Side-chain preferences of an antibody Fv modelled against a FecR N-terminal domain-containing protein

The target, a FecR N-terminal domain-containing protein from Gammaproteobacteria: MRGTTTTTDMADRDPAWEQAMDWVMREHEQGALDASDQRTLHDWLAAAPAHQKAYQEARRVWLLTGMLPGEGEV

The starting Fv: VH: DVQLQESGPGLVKPSQSLSLTCSVTGYSISSLHLWSWIRQFPGNKLEWMGYILYDRVMGFNPSLKSRFSITRDTSKNQFFLKLNSVTTEDTATYYCTRVGGVGLSFGFWGQGTSVTVSS VL: DIQLTQTTSSLSASLGDRVTISCRASQDVDDYLNWYQQKPDGTVKLLIYYADNLQSGVPSRFTASGSGRDYSLAISNLEQEDIATYFCQQDGTSFTTFGGGTKLEIK

Structure prediction before any mutation:
Amino acid sequence: MRGTTTTTDMADRDPAWEQAMDWVMREHEQGALDASDQRTLHDWLAAAPAHQKAYQEARRVWLLTGMLPGEGEV
Amino acid sequence: DVQLQESGPGLVKPSQSLSLTCSVTGYSISSLHLWSWIRQFPGNKLEWMGYILYDRVMGFNPSLKSRFSITRDTSKNQFFLKLNSVTTEDTATYYCTRVGGVGLSFGFWGQGTSVTVSS
Amino acid sequence: DIQLTQTTSSLSASLGDRVTISCRASQDVDDYLNWYQQKPDGTVKLLIYYADNLQSGVPSRFTASGSGRDYSLAISNLEQEDIATYFCQQDGTSFTTFGGGTKLEIK
């Protein structure tokens, strides 16, 4: 259950983190993504392992800071 | 090459307000990262103070909530700490940091600025 | 809040040694435990995140391990530049906390 092994450059991770946070904030604002956005998110998550890791971390950070709905709302 | 630099007065009198500036270069504070203040007391104890994302306070140390604020000015690429009603117990080195990328770890730190609260 | 205890406040070692610094949490932090180096001039950098992941640019002689409540940082082949104070930090909760620090000295 360890987090992401850092095999990527810090510069590469910054864009993935910002994109992940944007998805998480959109999910929060809308309560749930529509079907088109769900497909776009799914494709983005599948495009790189770094995207999946960034999204998992962004969701955790958002939850810890009290800004995310519970996991059942994703 | 993200760089953070703290600035502000080194001496503040008790009951006054402490105001510090973090100047950021090499990265935009309008980004979707959390920005934070941490202070280190004499004796080395580190204390997290709060997070900001955009203009939202994302969390803060409960012991500071009535005295602490964190704000930003995107036109200058700066964010700020204000701590009201200071006492000698607020004497510390203050660091600004960027959070994110790997959880709530503090990946980038300023050099630190020493603040003494004394009559 | 979660308290982090670094029971050794000061550690004395020789160049070339292997040293280990311990951090114990008051409750399980689920590997959300990070390590920092503070040089004598006050500069701080992240060394290790999520229990055992080495931050980019940190020498491989730094390693870390642990789980649950018990974590450690190890420095192999100790060098002069490793003289610093080392802090653990937990980010398993929104109220992040730091250990009291362990100062590494040369004897």

The modelled site was mainly helical. VH faced the target's R13, D14, W17, E18, M21, D22 and M25, while both chains met E57, R60, V61, L64 and T65. Binder residues carry the prefix VH or VL, target residues carry none, and numbering is sequential along each chain.

All structures and outcomes were computed, and none was tested by experiment. Each mutant was built on the best design so far, called the reference, and its substitutions were carried forward only if it ranked higher.

The first mutant carried VH L32Y, replacing a leucine that lay against E18, M21 and D22 and hydrogen-bonded to W17 through its backbone. The substitution was predicted to be harmless. Tyrosine kept those contacts, reached M25 and added hydrogen bonds to E18 and D22. The position apparently had room for a ring, although the extra contacts brought no advantage.

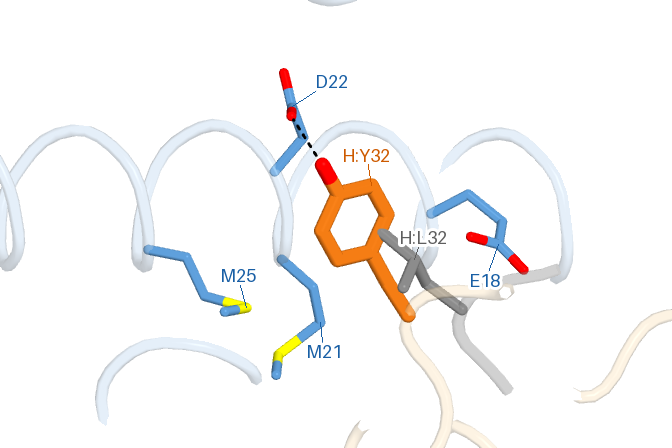
VH L32Y beside E18, M21, D22 and M25, with the old side chain gray, the new one orange and target residues blue. The close-ups each come from a single predicted structure, whose polar contacts are dashed; a bond that most other predictions lack is treated as absent in the text.

VH M58D and VL S94I were tried together, at positions that rested on T65 and L64, respectively. The mutant ranked lower. Isoleucine extended to T65 and L68, but aspartate only grazed G70 and E71, the pose shifted, and VH L32 lost its packing against E18. Trading methionine's packing for a negative charge near E71 may have been costly, though neither substitution was tested alone.

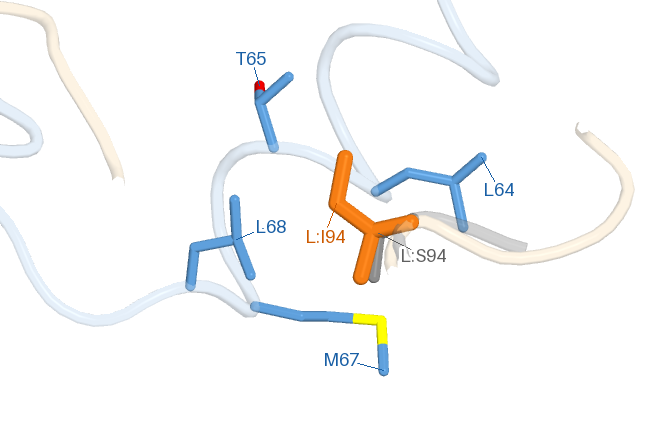
VL S94I with L64, T65, M67 and L68, the old binder overlaid on the new pose.

VH G100E and VH G101K replaced adjacent glycines in CDR-H3, the first brushing W17 and the second making a backbone hydrogen bond to R13. This pair underperformed severely in silico, and no reliable complex was modelled. Two long, charged side chains may have crowded the loop or disfavored backbone angles that glycine adopts easily.

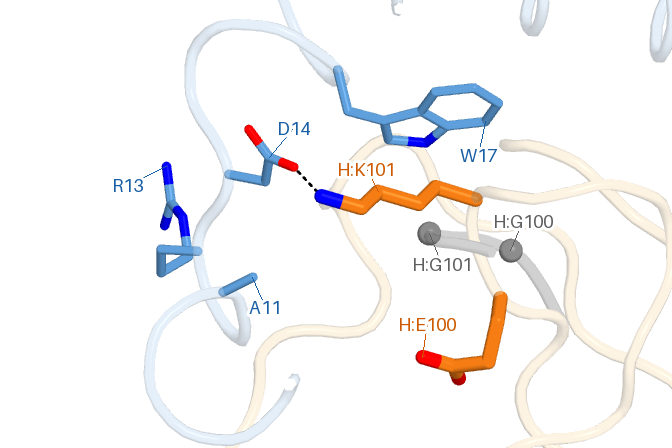
VH G100E and VH G101K near A11, R13, D14 and W17.

Another mutant combined VH Y27A with VL D91A. The tyrosine had hydrogen-bonded to E18, while the aspartate had held R60 through a salt bridge and a backbone hydrogen bond. The mutant ranked far lower and could not be placed with confidence. Alanine could supply neither side-chain interaction, so polar anchors were presumably lost on both helical patches, in unknown shares of the cost.

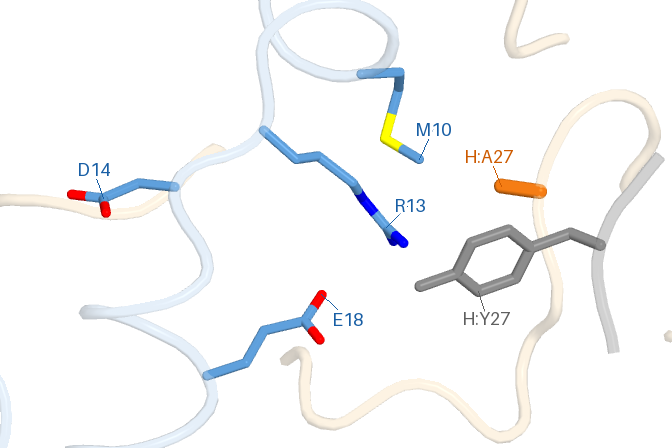
VH Y27A near M10, R13, D14 and E18.

VH Y27W altered the same partner of E18 and came with VH L53A, at a leucine that lightly touched M21, M25 and W62. The combination was predicted to be harmful. Tryptophan lay against R13 instead of bonding to E18, and alanine made no lasting contact. In the shifted pose, VH L32 reached M25 but lost its contacts with W17 and E18, and VH H33 left W17. Loss of the tyrosine hydroxyl could explain both mutants at this position, although each carried a second substitution.

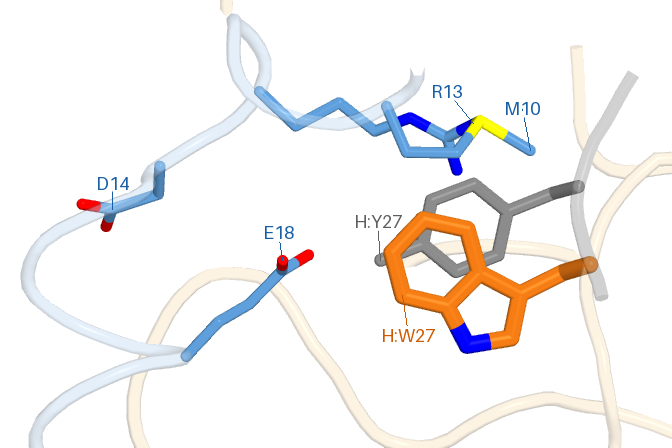
VH Y27W near M10, R13, D14 and E18.

VL D31T, at a position without stable target contact, was paired with VL D91G, which removed the carboxylate facing R60. The ranking was essentially unchanged. Threonine stayed clear of the target and glycine kept the backbone bond to R60, while VH L34 and VH L104 lost packing on V61 and L64, respectively. The salt bridge thus seemed dispensable here. This cast suspicion on VH Y27A in the double alanine mutant, though glycine and alanine need not behave alike.

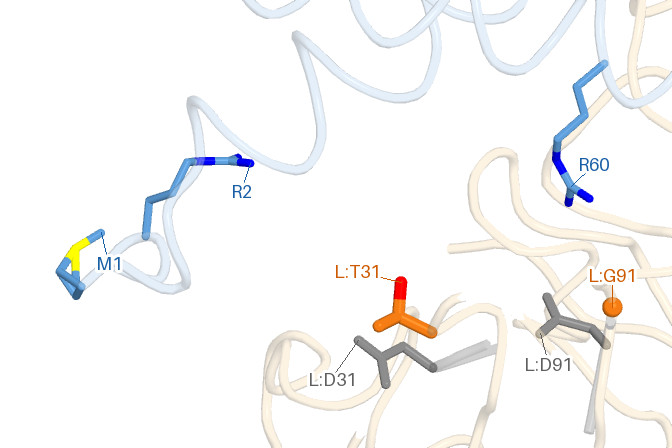
VL D91G and VL D31T with M1, R2 and R60.

VH G103R and VL G92E replaced a glycine whose backbone bonded to E57 and another that skimmed R60 and L64. Together they were predicted to be very harmful, leaving no trustworthy pose. Although the new charges looked complementary to E57 and R60, there may have been too little room for the side chains carrying them.

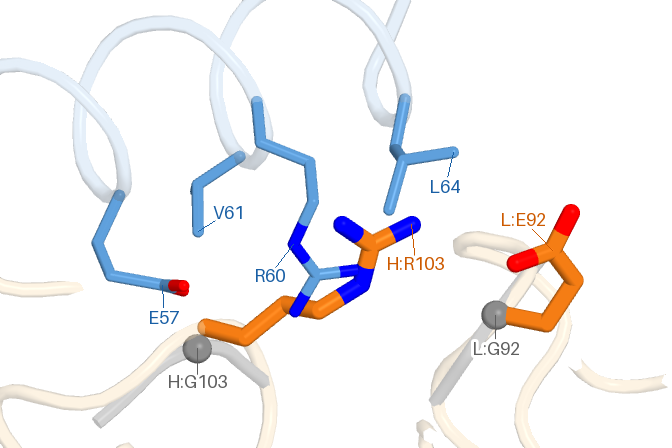
VH G103R and VL G92E, overlaid on the reference pose, with E57, R60, V61 and L64.

VL L54Q changed a CDR-L2 leucine that had no persistent contact with the target. The mutant performed on a par with the reference in silico. Glutamine made no such contact either, which probably explained the tolerance.

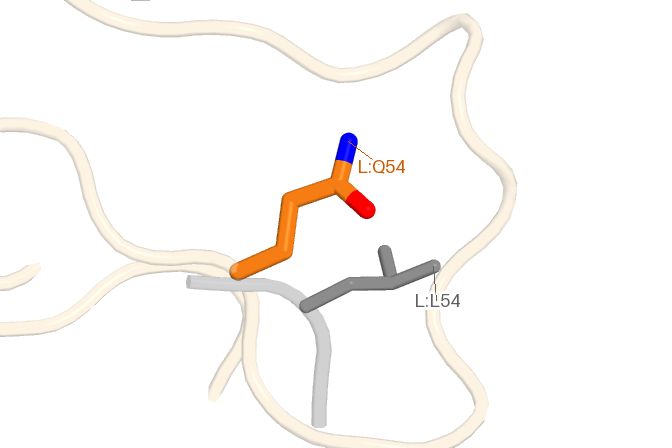
VL L54Q, with no target residue close enough to be drawn.

VH L34D replaced a leucine that packed against V61. This single substitution ranked far lower, and the complex could no longer be modelled reliably. A carboxylate pressed against valine would give up water without gaining a polar partner, so the position probably needed to remain nonpolar.

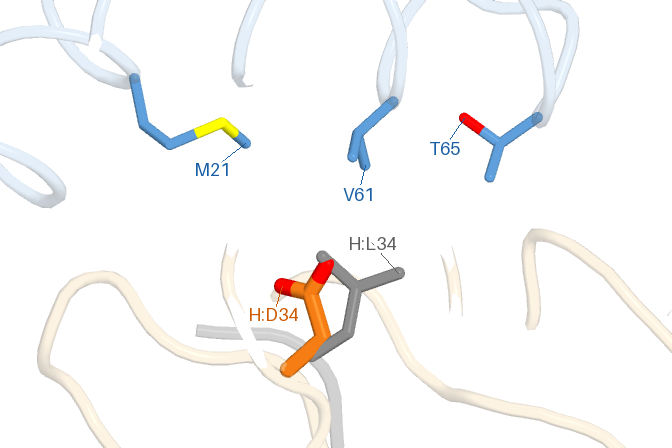
VH L34D, overlaid on the reference pose, with M21, V61 and T65.

VH G103F put a ring on the glycine that bonded to E57. It underperformed in silico. Phenylalanine packed against E57 in place of the backbone bond, and the salt bridge between VL D91 and R60 disappeared. New contacts from VH L53 to M21 and from VL Y32 to R60 did not compensate. Since losing that salt bridge had been tolerated before, crowding or the missing backbone bond seemed the likelier cause.

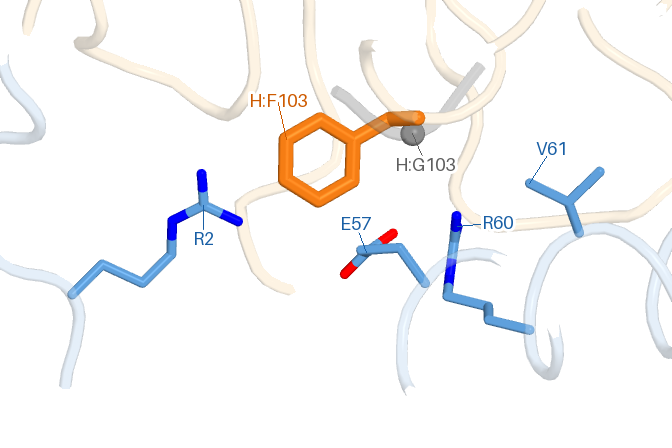
VH G103F with R2, E57, R60 and V61.

VH S31G and VL V29I changed a serine at the fringe of E18 and a valine with no regular target contact. They were predicted to be harmless. Glycine remained marginally in touch with E18 and isoleucine stayed off the target, suggesting that neither position contributed much directly.

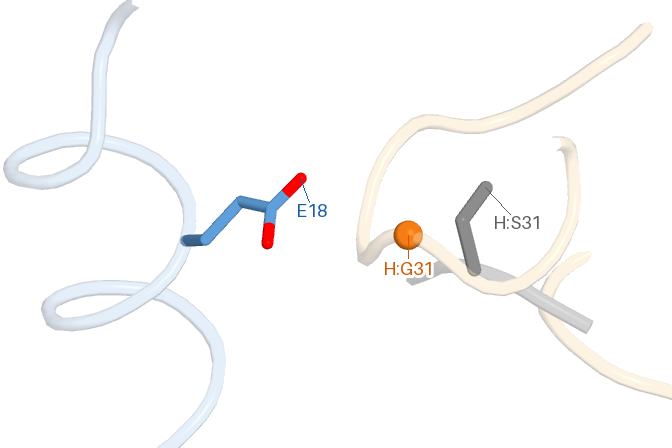
VH S31G beside E18.

VL Y32V shortened a residue that lay against R60, and it was accompanied by VL L54Y, outside the contact surface. The mutant ranked much lower, with no dependable pose. Valine could hardly offer arginine the broad face of a tyrosine ring. The earlier tolerance of VL L54Q also pointed toward VL Y32V, without clearing the bulkier VL L54Y.

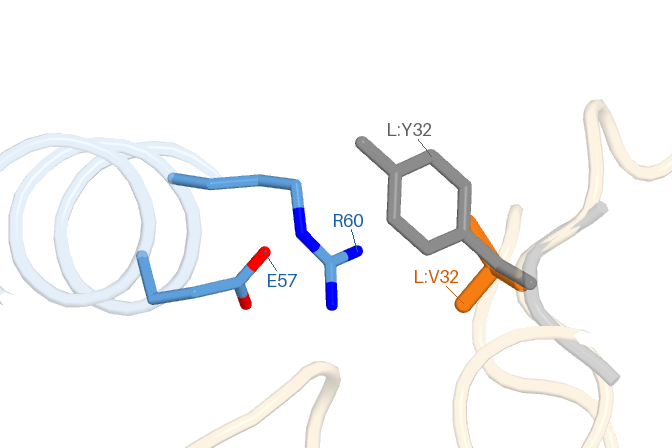
VL Y32V, overlaid on the reference pose, with E57 and R60.

VH D55N neutralized a CDR-H2 aspartate that had no stable target contact. It outperformed the starting design in silico and became the reference. The asparagine formed a main-chain hydrogen bond with the backbone of V74, VH L32 reached M25, and VL Q55 bonded to R13. Removing the charge may have eased repulsion from the target's C-terminal tail, which carried E71 and E73.

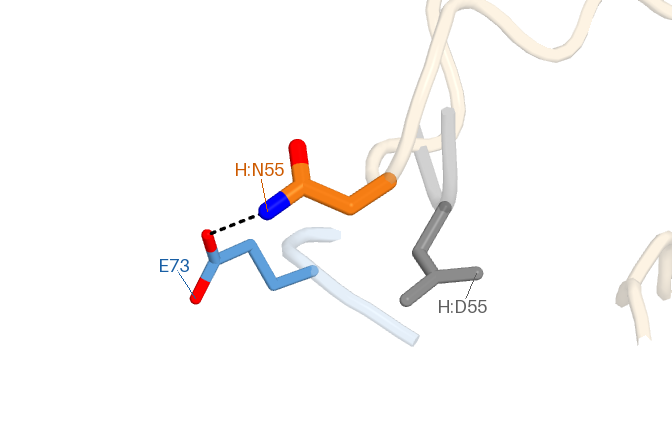
VH D55N near E73.

VH G103L was then combined with VL S94K. In this reference the glycine only grazed W17, E57, R60 and V61, while the serine bonded to the backbone of L64 and touched L68. The pair was predicted to be harmful. Leucine packed on E57 and R60, and lysine on M67 and L68. Despite gains elsewhere, including a backbone bond from VL G92 to R60, VL D91 lost both its links to that arginine. Bulk at VH 103 again appeared to disturb the surroundings of R60, although the lysine may have contributed.

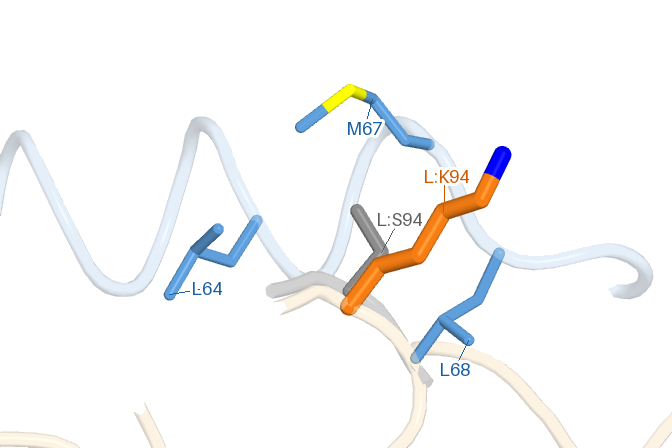
VL S94K with L64, M67 and L68.

VH H33F and VL F95L replaced a histidine lying against D14, W17 and E18 and a phenylalanine that brushed L68. This mutant ranked higher, and both substitutions entered the reference. Each new residue kept its predecessor's contacts. VH Y27 gained packing on E18 and VH L32 a backbone bond to it, while VL S94 lost its bond to L64. A less polar ring may have suited W17, but the benefit could not be assigned to either substitution.

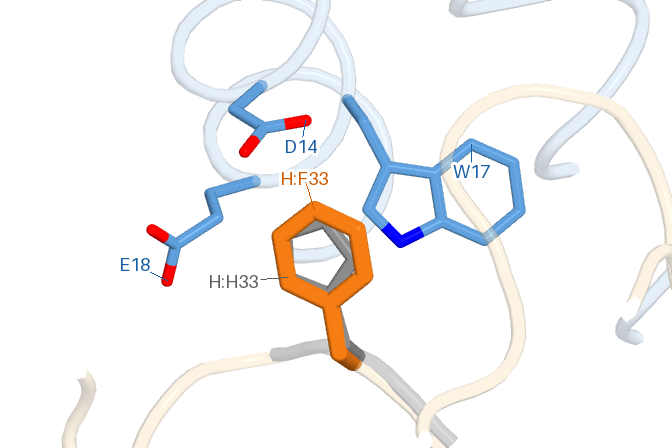
VH H33F with D14, W17 and E18.

VH F33Y added a hydroxyl to the ring on D14, W17 and E18, and VH N55D restored the charge at a position that by then had no lasting contact. The mutant underperformed the reference in silico. Tyrosine bonded to the backbone of D14, but the pose shifted. VH Y27 moved its packing from E18 to R13, VH L53 moved from M21 to M25, and VH R98 lost its salt bridge with D14. Because the aspartate reversed a helpful substitution, the hydroxyl could not be blamed alone.

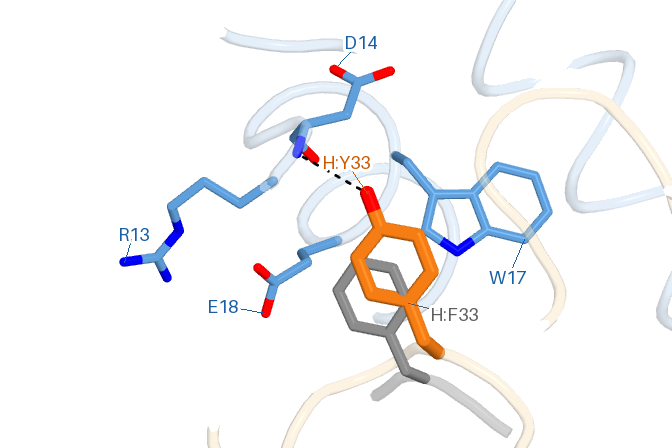
VH F33Y with R13, D14, W17 and E18.

VH Y54G removed a ring that no longer made consistent contact, and VH V102F enlarged a residue that lay against R13. The pair was predicted to be helpful and was retained. Phenylalanine packed on E57, while glycine stayed off the target. Nearby, VH R56 gained a salt bridge with E71 and contact with G72, and VH V57 paired its backbone with that of E73, although packing on M21, E71 and L64 was reduced. Glycine may have let CDR-H2 settle against the tail, but the new ring could equally have driven the gain.

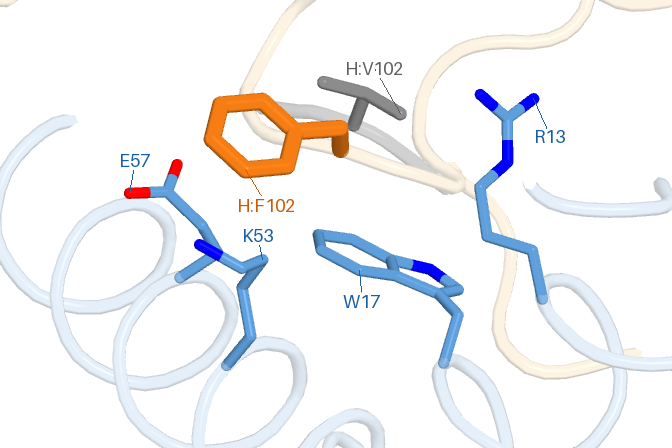
VH V102F with R13, W17, K53 and E57.

This mutant was the best design overall, ranking far higher than the start with a confidently predicted interface. It carried VH H33F, VH Y54G, VH D55N, VH V102F and VL F95L.

The final Fv: VH: DVQLQESGPGLVKPSQSLSLTCSVTGYSISSLFLWSWIRQFPGNKLEWMGYILGNRVMGFNPSLKSRFSITRDTSKNQFFLKLNSVTTEDTATYYCTRVGGFGLSFGFWGQGTSVTVSS VL: DIQLTQTTSSLSASLGDRVTISCRASQDVDDYLNWYQQKPDGTVKLLIYYADNLQSGVPSRFTASGSGRDYSLAISNLEQEDIATYFCQQDGTSLTTFGGGTKLEIK

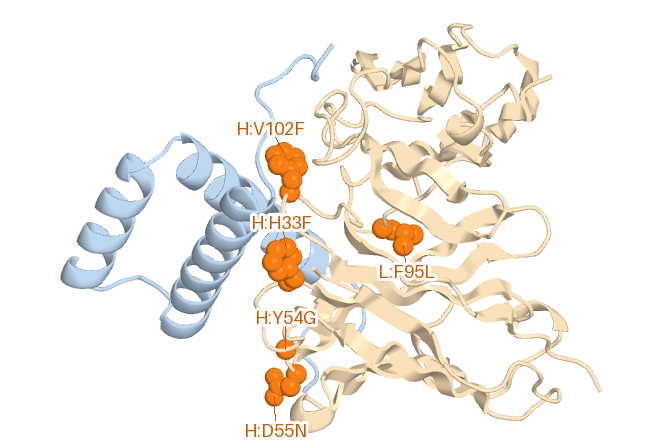
The final complex, with the target pale blue, the binder pale orange and side chains that differ from the start as orange spheres.

Taken together, the predictions favored a binder that covered both helical patches and the C-terminal tail. On the first patch, they favored tyrosine at VH 27 to bond with E18, leucine or tyrosine at VH 32 against M21, and phenylalanine at VH 33 against W17, with VH R98 pairing with D14. On the second, they favored nonpolar VH L34 against V61 and the rings of VL Y32 and VH F102 beside R60 and E57. The salt bridge from VL D91 appeared optional. Along the tail, the preferred CDR-H2 had glycine at VH 54, neutral asparagine at VH 55, VH R56 opposite E71, and backbone pairing through VH V57 and VH F60.

The predictions disfavored aspartate at VH 34 or VH 55 and bulk at VH 103. On the weaker evidence of paired substitutions, they also disfavored aspartate at VH 58, replacement of VL S94, and long, charged side chains in place of VH G100, VH G101 or VL G92. Added contacts did not by themselves raise the ranking, and they tended to be unhelpful when established ones were displaced.